Binder design review: a MIP18 family-like domain-containing protein

A methionine in a loop near the target's C-terminus offered a flexible, nonpolar side chain at a binding site otherwise rich in acidic residues. The target was a MIP18 family-like domain-containing protein from Hyphomicrobiales, and the binder was a helical minibinder of 65 residues. Nothing was measured in a lab: every structure was predicted, and each effect was judged from the computed interface.

Target sequence: MFPMPAHKISRSAILAALRDIEDPELGTDIVELGLIYAVGISEDGAVRIEMTTTTRFCPVSAFIAEAVKVRTDAVDGVSATIVEMVYDPAWSPEMMGRLPRE

Starting binder sequence: GIDFRAEIRRLRRDFRTAMRRGDRRFLREILEDIIENIRLARLQPEIRRRLRRLFKEVRRFYLAN

Structure prediction before any mutation:
Amino acid sequence: MFPMPAHKISRSAILAALRDIEDPELGTDIVELGLIYAVGISEDGAVRIEMTTTTRFCPVSAFIAEAVKVRTDAVDGVSATIVEMVYDPAWSPEMMGRLPRE
Amino acid sequence: GIDFRAEIRRLRRDFRTAMRRGDRRFLREILEDIIENIRLARLQPEIRRRLRRLFKEVRRFYLAN
């Protein structure tokens, strides 16, 4: 009898979990704003997230990154989360509506 | 200081112009300008609420077109 685990880490489940996080300046969820640039999922269940802020001078960026880590860690199957703040490319309204890279 | 009520009136005028022209680059500039005004108005909660509402209106149009 081989175990057949049914669950897999879902990029869409990660993004859904992150929609609960609002940008404190705009009061709009960070996924709709296009602040999540990349979501990478490793075979061992580690998740790497690259994200940004709407301005380079966001004083609460570390607080947002911690919220992203906490929400991602809670997604079924995730073993560890690393959140990297990136500022290249700089965020612009063109980012809204784009899907994160893998 | 900054007259945020006048800024909001200007931004709404610009939004109407950008919508009329279908000017997506101007819409992006308006969105960025709203964000900057929100940052400048950090001690004026009524102004920030009005600017956030305008941001959502402009974003909705931008994403639909």

The starting binder met the target with its second and third helices. On helix 2, R28, L31 and E32 gathered around target P93, with R28 also pairing with target E94, while I35 lay against target L26 and W91. On helix 3, R48 and R52 faced the target loop from P24 to L26, and F55 covered target L26 and L33. Binder R59, Y62 and L63 surrounded the methionine, M96, and R59 formed a salt bridge with the target's own E32.

The first round combined R to M at position 39 with R to E at position 48, and it scored below the starting design. M39 rested against target E25, which the arginine had only grazed, but E48 gave up the salt bridge to that residue. Binder R52 also lost its hydrogen bond to the backbone of target P24. Removing positive charge and adding negative charge probably suited this acidic loop poorly.

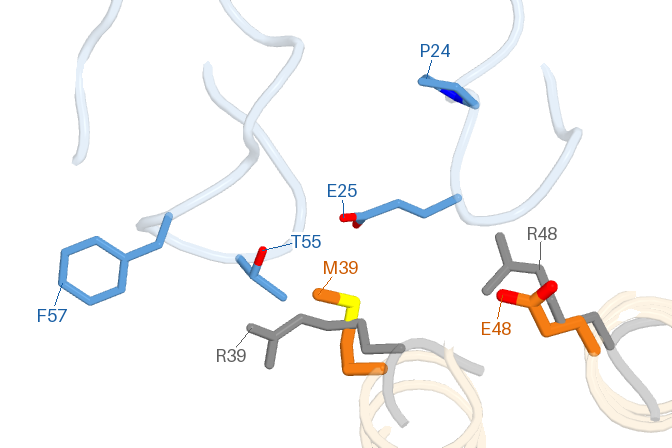
R to M at position 39 and R to E at position 48 near target P24, E25, T55 and F57, with old side chains gray, new ones orange and target residues blue. In every panel, a dashed line is a polar contact in that particular model; some don't hold up in repeat predictions, and the text doesn't count them.

Round 2, I to F at position 38 with L to P at position 63, was strongly disfavored by the calculation. I38 had sat at the fringe of target E25 and L26, and L63 against target M96, but the variant could not be placed reliably. Proline may have disturbed the end of helix 3, or the ring may have crowded helix 2.

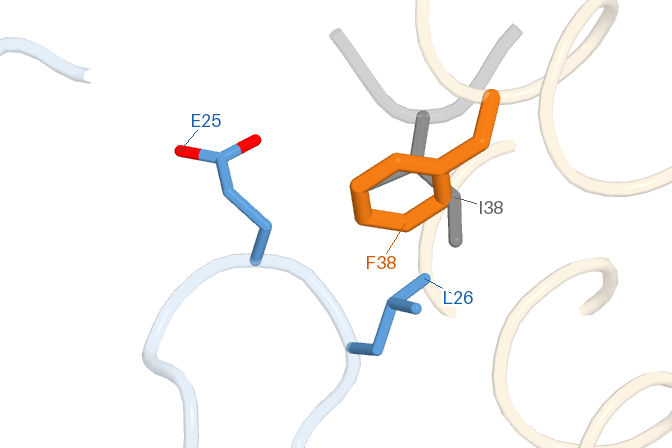
I to F at position 38, beside target E25 and L26.

In round 3, L to W at position 31 and R to G at position 39 scored far below the start. No dependable binding arrangement emerged. Tryptophan may have been too bulky for the space where L31 met target P93, and glycine tends to loosen a helix, so either replacement could have been responsible.

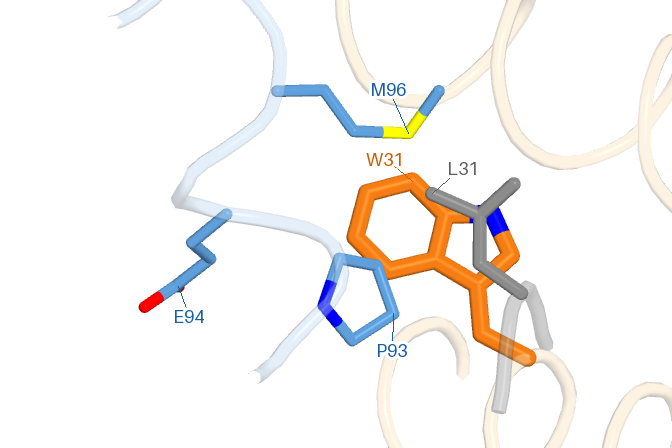
L to W at position 31, with target P93, E94 and M96.

Round 4 made a single replacement, R to P at position 59, and the variant was expected to be a much weaker binder. Its position on the target was uncertain. Proline could not reproduce the arginine's salt bridge to target E32 or its reach across target M96, and, lacking a backbone amide hydrogen, it probably distorted helix 3 as well.

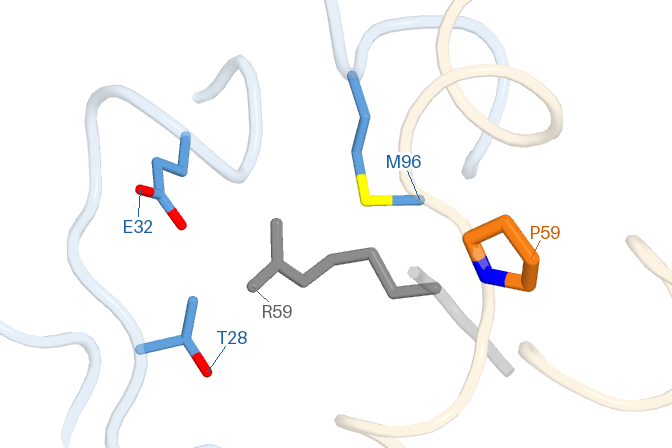
R to P at position 59, overlaid on the earlier design's pose near target T28, E32 and M96.

Round 5 paired R to V at position 48 with R to Q at position 52 and scored about level with the start, which was retained. V48 lost the salt bridge to target E25, but binder R39 took it over. Q52 kept the contact with target L26 and the hydrogen bond to the E25 backbone, though not the one to P24, and binder K56 gained a bond to the backbone of target G27. Neighboring side chains apparently made up for the losses.

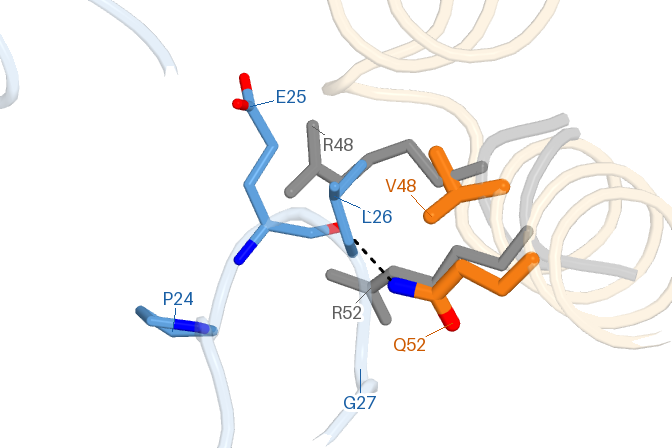
R to V at position 48 and R to Q at position 52, along target P24 to G27.

The calculation heavily disfavored round 6, E to P at position 32 with R to W at position 59. Binder E32 had leaned on target P93, and R59 on target E32 and M96, whereas the variant had no trustworthy placement. A proline within helix 2 and a large neutral ring in place of a salt bridge were both plausible causes.

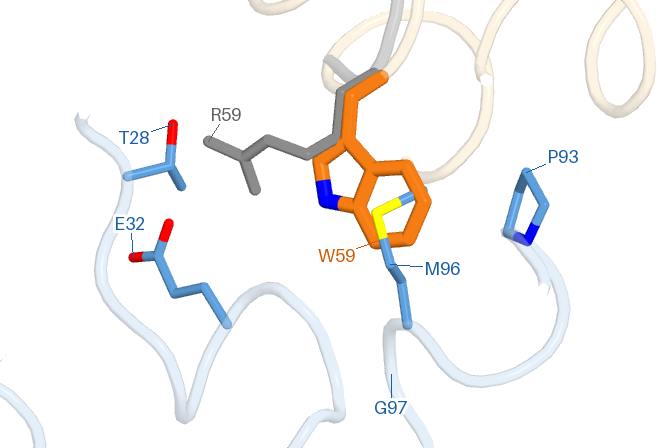
R to W at position 59, overlaid on the earlier design's pose near target T28, E32, P93, M96 and G97.

With R to K at position 52, round 7 scored below the start. Arginine had hydrogen bonded to the backbone of target P24 and E25 and lain against L26, while lysine only brushed these residues. Since lysine kept the charge and glutamine had been tolerated without it, hydrogen bond geometry and packing seemed to matter more here than charge.

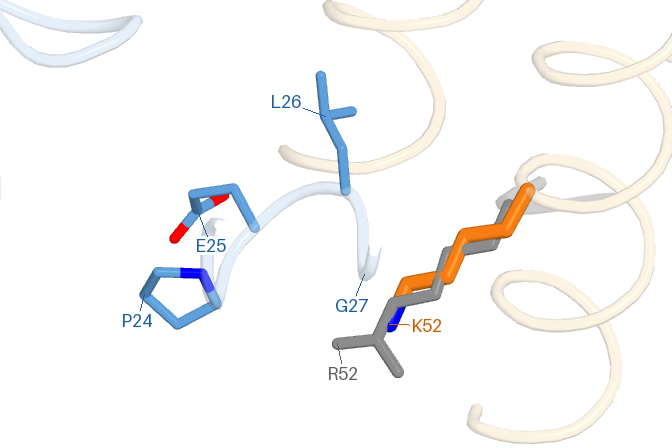
R to K at position 52, facing target P24 to G27.

Round 8, R to V at position 28, was favored by the calculation and became the best design so far. Valine stayed against target P93 and E94 despite losing the salt bridge to E94, and binder L63 gained contact with target E32. A compact nonpolar group may have fitted beside the proline ring better than a long, mobile arginine, whose exposed salt bridge perhaps contributed little.

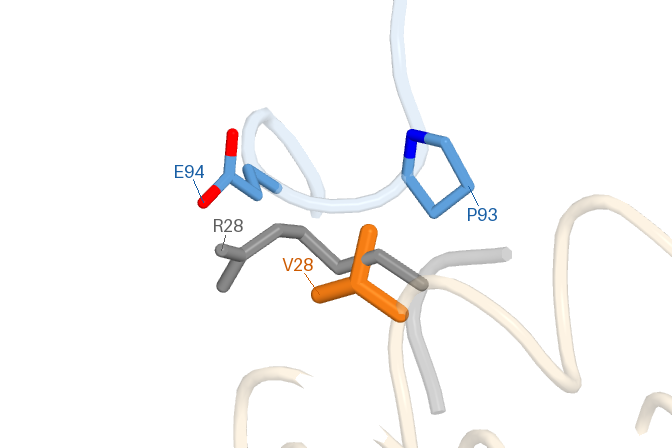
R to V at position 28, next to target P93 and E94.

Round 9 added I to S at position 38 and R to N at position 48 to the V28 design, and the result was expected to bind more weakly. The old side chains had only skimmed the target, I38 at E25 and L26 and R48 at E25, and neither new one held a lasting contact. Binder R39 also lost a hydrogen bond to the backbone of target T54. Serine may have removed nonpolar support for helix 2, although its effect was not isolated.

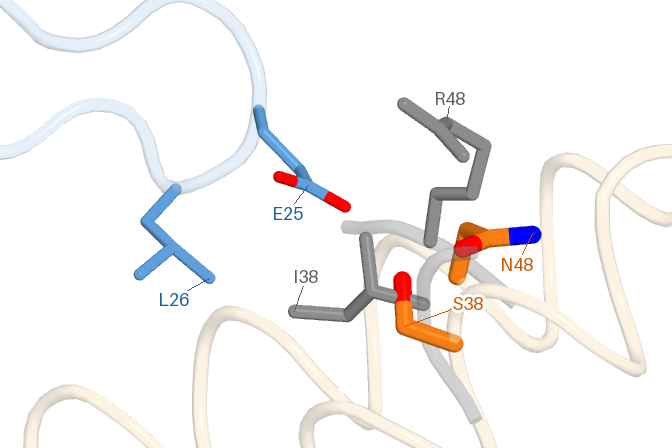
I to S at position 38 and R to N at position 48, near target E25 and L26.

In round 10, E to V at position 32 scored below the best design so far. Both side chains touched target P93, so the contacts did not explain the drop. Valine's lower preference for helices was one possible reason.

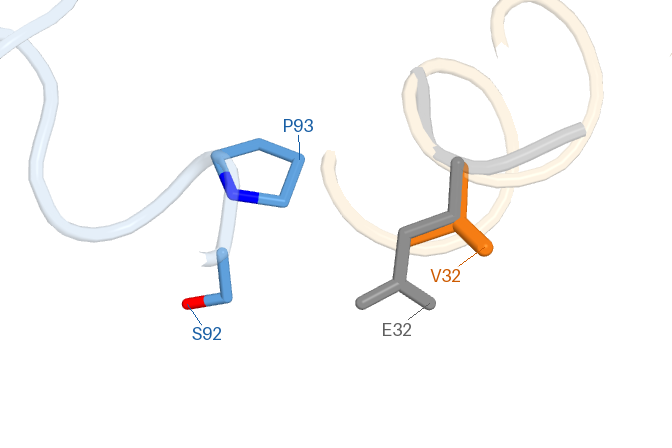
E to V at binder position 32, beside target S92 and P93.

Round 11 brought R to K at position 59 together with L to I at position 63, and the calculation strongly favored the pair. K59 preserved the salt bridge to target E32 and the packing against T28, E32 and M96, though not the arginine's hydrogen bond to T28. I63 still met target E32 and M96 and now reached G97. Binder F55 also gained contact with target M96, and binder Y62 with target E94. Helix 3 seemed to have settled more snugly, though neither replacement could be credited alone. Both were carried forward with V28.

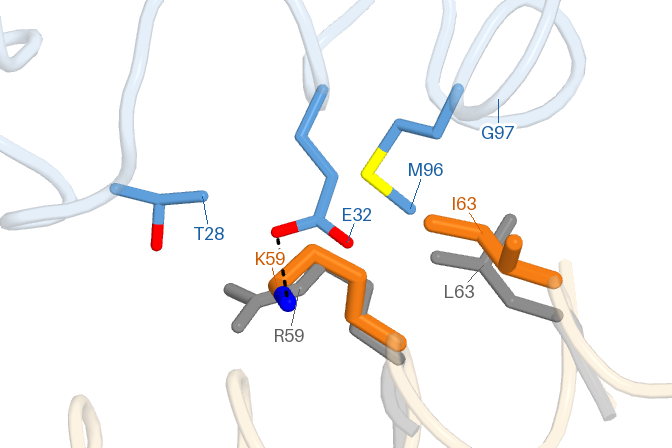
R to K at position 59 and L to I at position 63, with target T28, E32, M96 and G97.

L to A at position 31, in round 12, was expected to give a stronger binder and was also kept. Alanine still touched target P93 but no longer reached M96. Meanwhile binder F55 and K56 came against target T28, and K59 traded its packing on T28 for a hydrogen bond. A smaller side chain may have let the helices sit closer to the target, a reading consistent with the tryptophan variant of round 3.

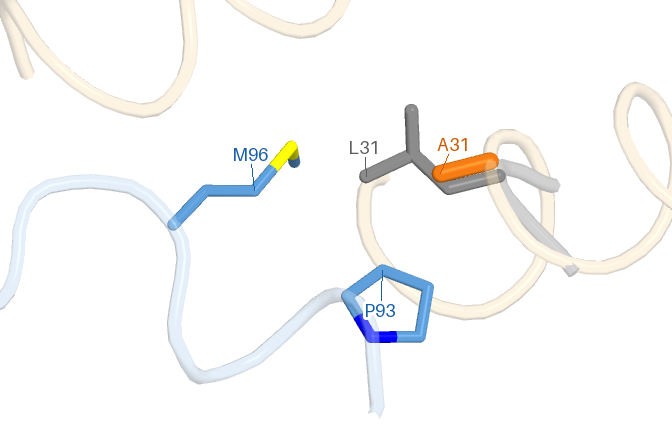
L to A at position 31, near target P93 and M96.

Round 13 tested R to Q at position 52 alone, and the calculation was essentially indifferent, so R52 stayed. Glutamine made the same hydrogen bond to the backbone of target E25 and the same contact with L26. A backbone carbonyl can accept a hydrogen bond from a neutral amide, which probably made the charge dispensable.

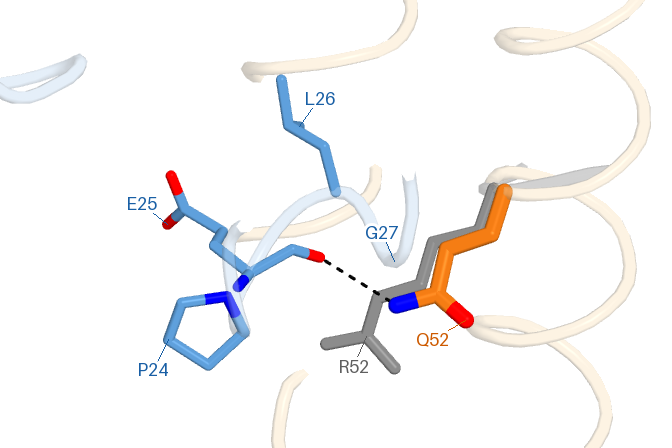
R to Q at position 52, along target P24 to G27.

Round 14, F to D at position 55, scored far below the best design so far. The ring had occupied the middle of the site among target L26, T28, L33 and M96, and without it the prediction settled on no clear complex. Aspartate presumably left that largely nonpolar patch uncovered while bringing negative charge toward an already acidic surface.

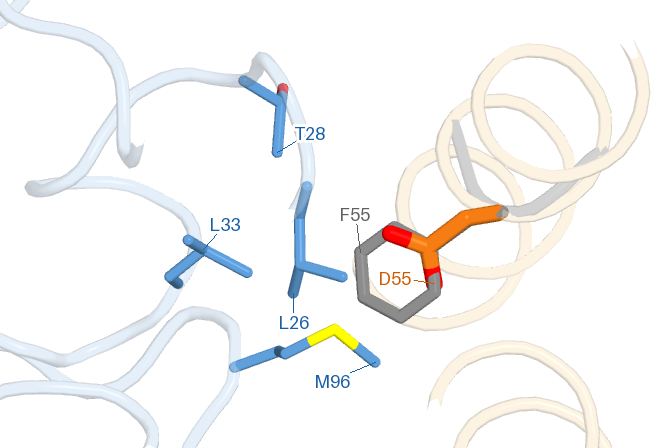
F to D at position 55, overlaid on the earlier design's pose among target L26, T28, L33 and M96.

In round 15, R to K at position 25 and K to M at position 59 were sharply disfavored by the calculation. The variant's placement was unreliable. R25 had made no sustained contact with the target, so suspicion fell mainly on position 59, although the two were not separated. Methionine resembles lysine in length but could supply neither the salt bridge to target E32 nor the same hydrogen bond to T28.

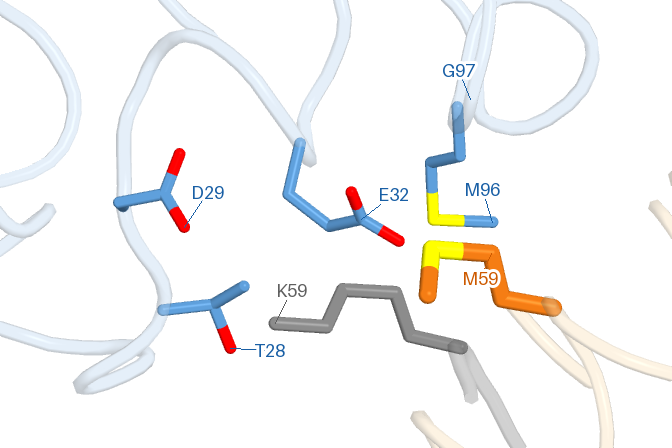
K to M at position 59, with target T28, D29, E32, M96 and G97.

Round 16 tried K to H at position 59, giving a design expected to bind much more weakly. Histidine lay against target T28, E32 and M96, but the salt bridge and hydrogen bond were gone. Binder F55 and K56 also withdrew from target T28, and I63 from target E32. Filling the space was apparently insufficient without a positive charge on a long, flexible side chain.

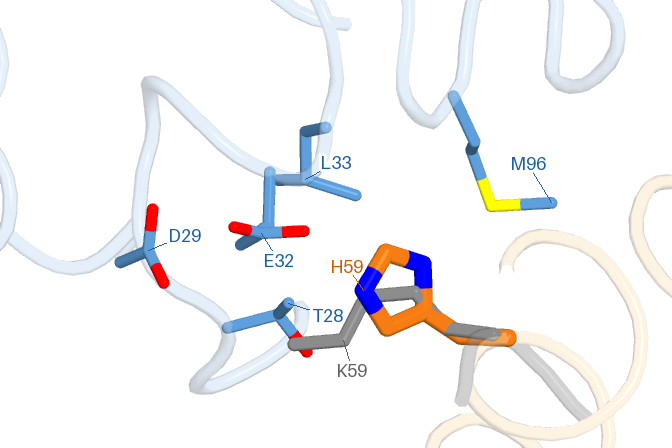
K to H at position 59, with target T28, D29, E32, L33 and M96.

I to R at position 63 put round 17 far below the best design so far. Arginine kept only the contact with target G97, abandoning E32 and M96. Binder F55 and K56 lost touch with target T28, and K59 merely rested on it without a hydrogen bond. A new bond from binder R39 to the backbone of target T54 did not compensate. The end of helix 3 seemed to need nonpolar packing against the methionine.

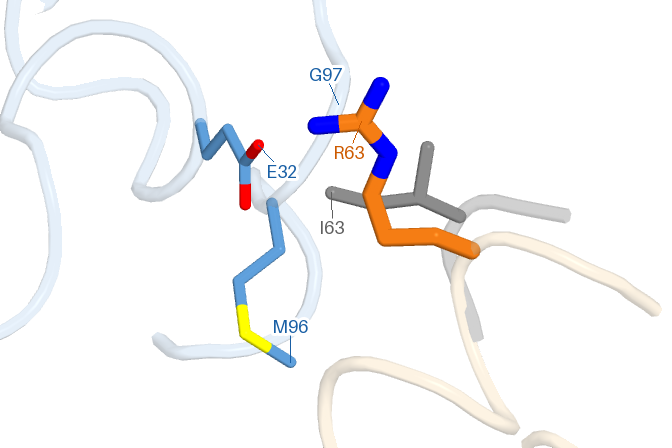
I to R at position 63, near target E32, M96 and G97.

Round 18, M to Q at position 19, scored about the same as the best design so far and was not adopted. This position lay on helix 1, where neither side chain engaged the target in any steady way.

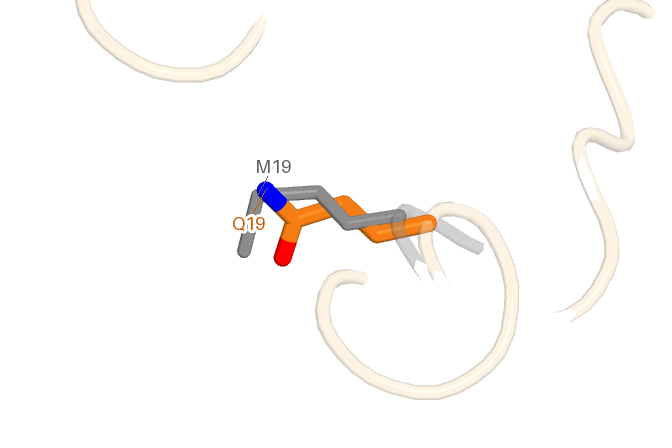
M to Q at position 19, with no target residue close enough to be drawn.

The best design overall came from round 12 and scored far above the start. It carried R to V at position 28, L to A at position 31, R to K at position 59 and L to I at position 63, and its interface was predicted with confidence.

Final binder sequence: GIDFRAEIRRLRRDFRTAMRRGDRRFLVEIAEDIIENIRLARLQPEIRRRLRRLFKEVKRFYIAN

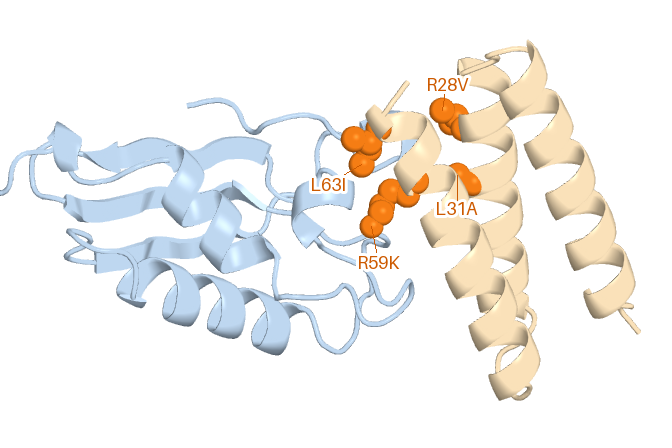
The whole final complex, with the target pale blue, the binder pale orange and side chains that differ from the start as orange spheres.

Taken together, the predictions favored a binder anchored by helix 3. They preferred a large nonpolar side chain, phenylalanine here, at position 55 over target L26, L33 and M96. At position 59 they favored a long, positively charged residue paired with target E32, and at position 63 an aliphatic one against target M96, with lysine and isoleucine the best combination tried. Position 52 accepted arginine or glutamine as a hydrogen bond donor to the backbone of target E25. On helix 2, the compact V28 and A31 were favored near target P93 and E94, and glutamate was preferred to valine at position 32. An arginine at position 39 or 48 could pair with target E25. Binder I35, K56 and Y62 also lined the interface but were never varied.

The calculation argued against aspartate at position 55, losing the charge at 59, arginine at 63 and lysine at 52. It also disfavored every variant with proline in a contacting helix and, on the evidence of paired replacements only, bulky aromatic rings at positions 31 and 38.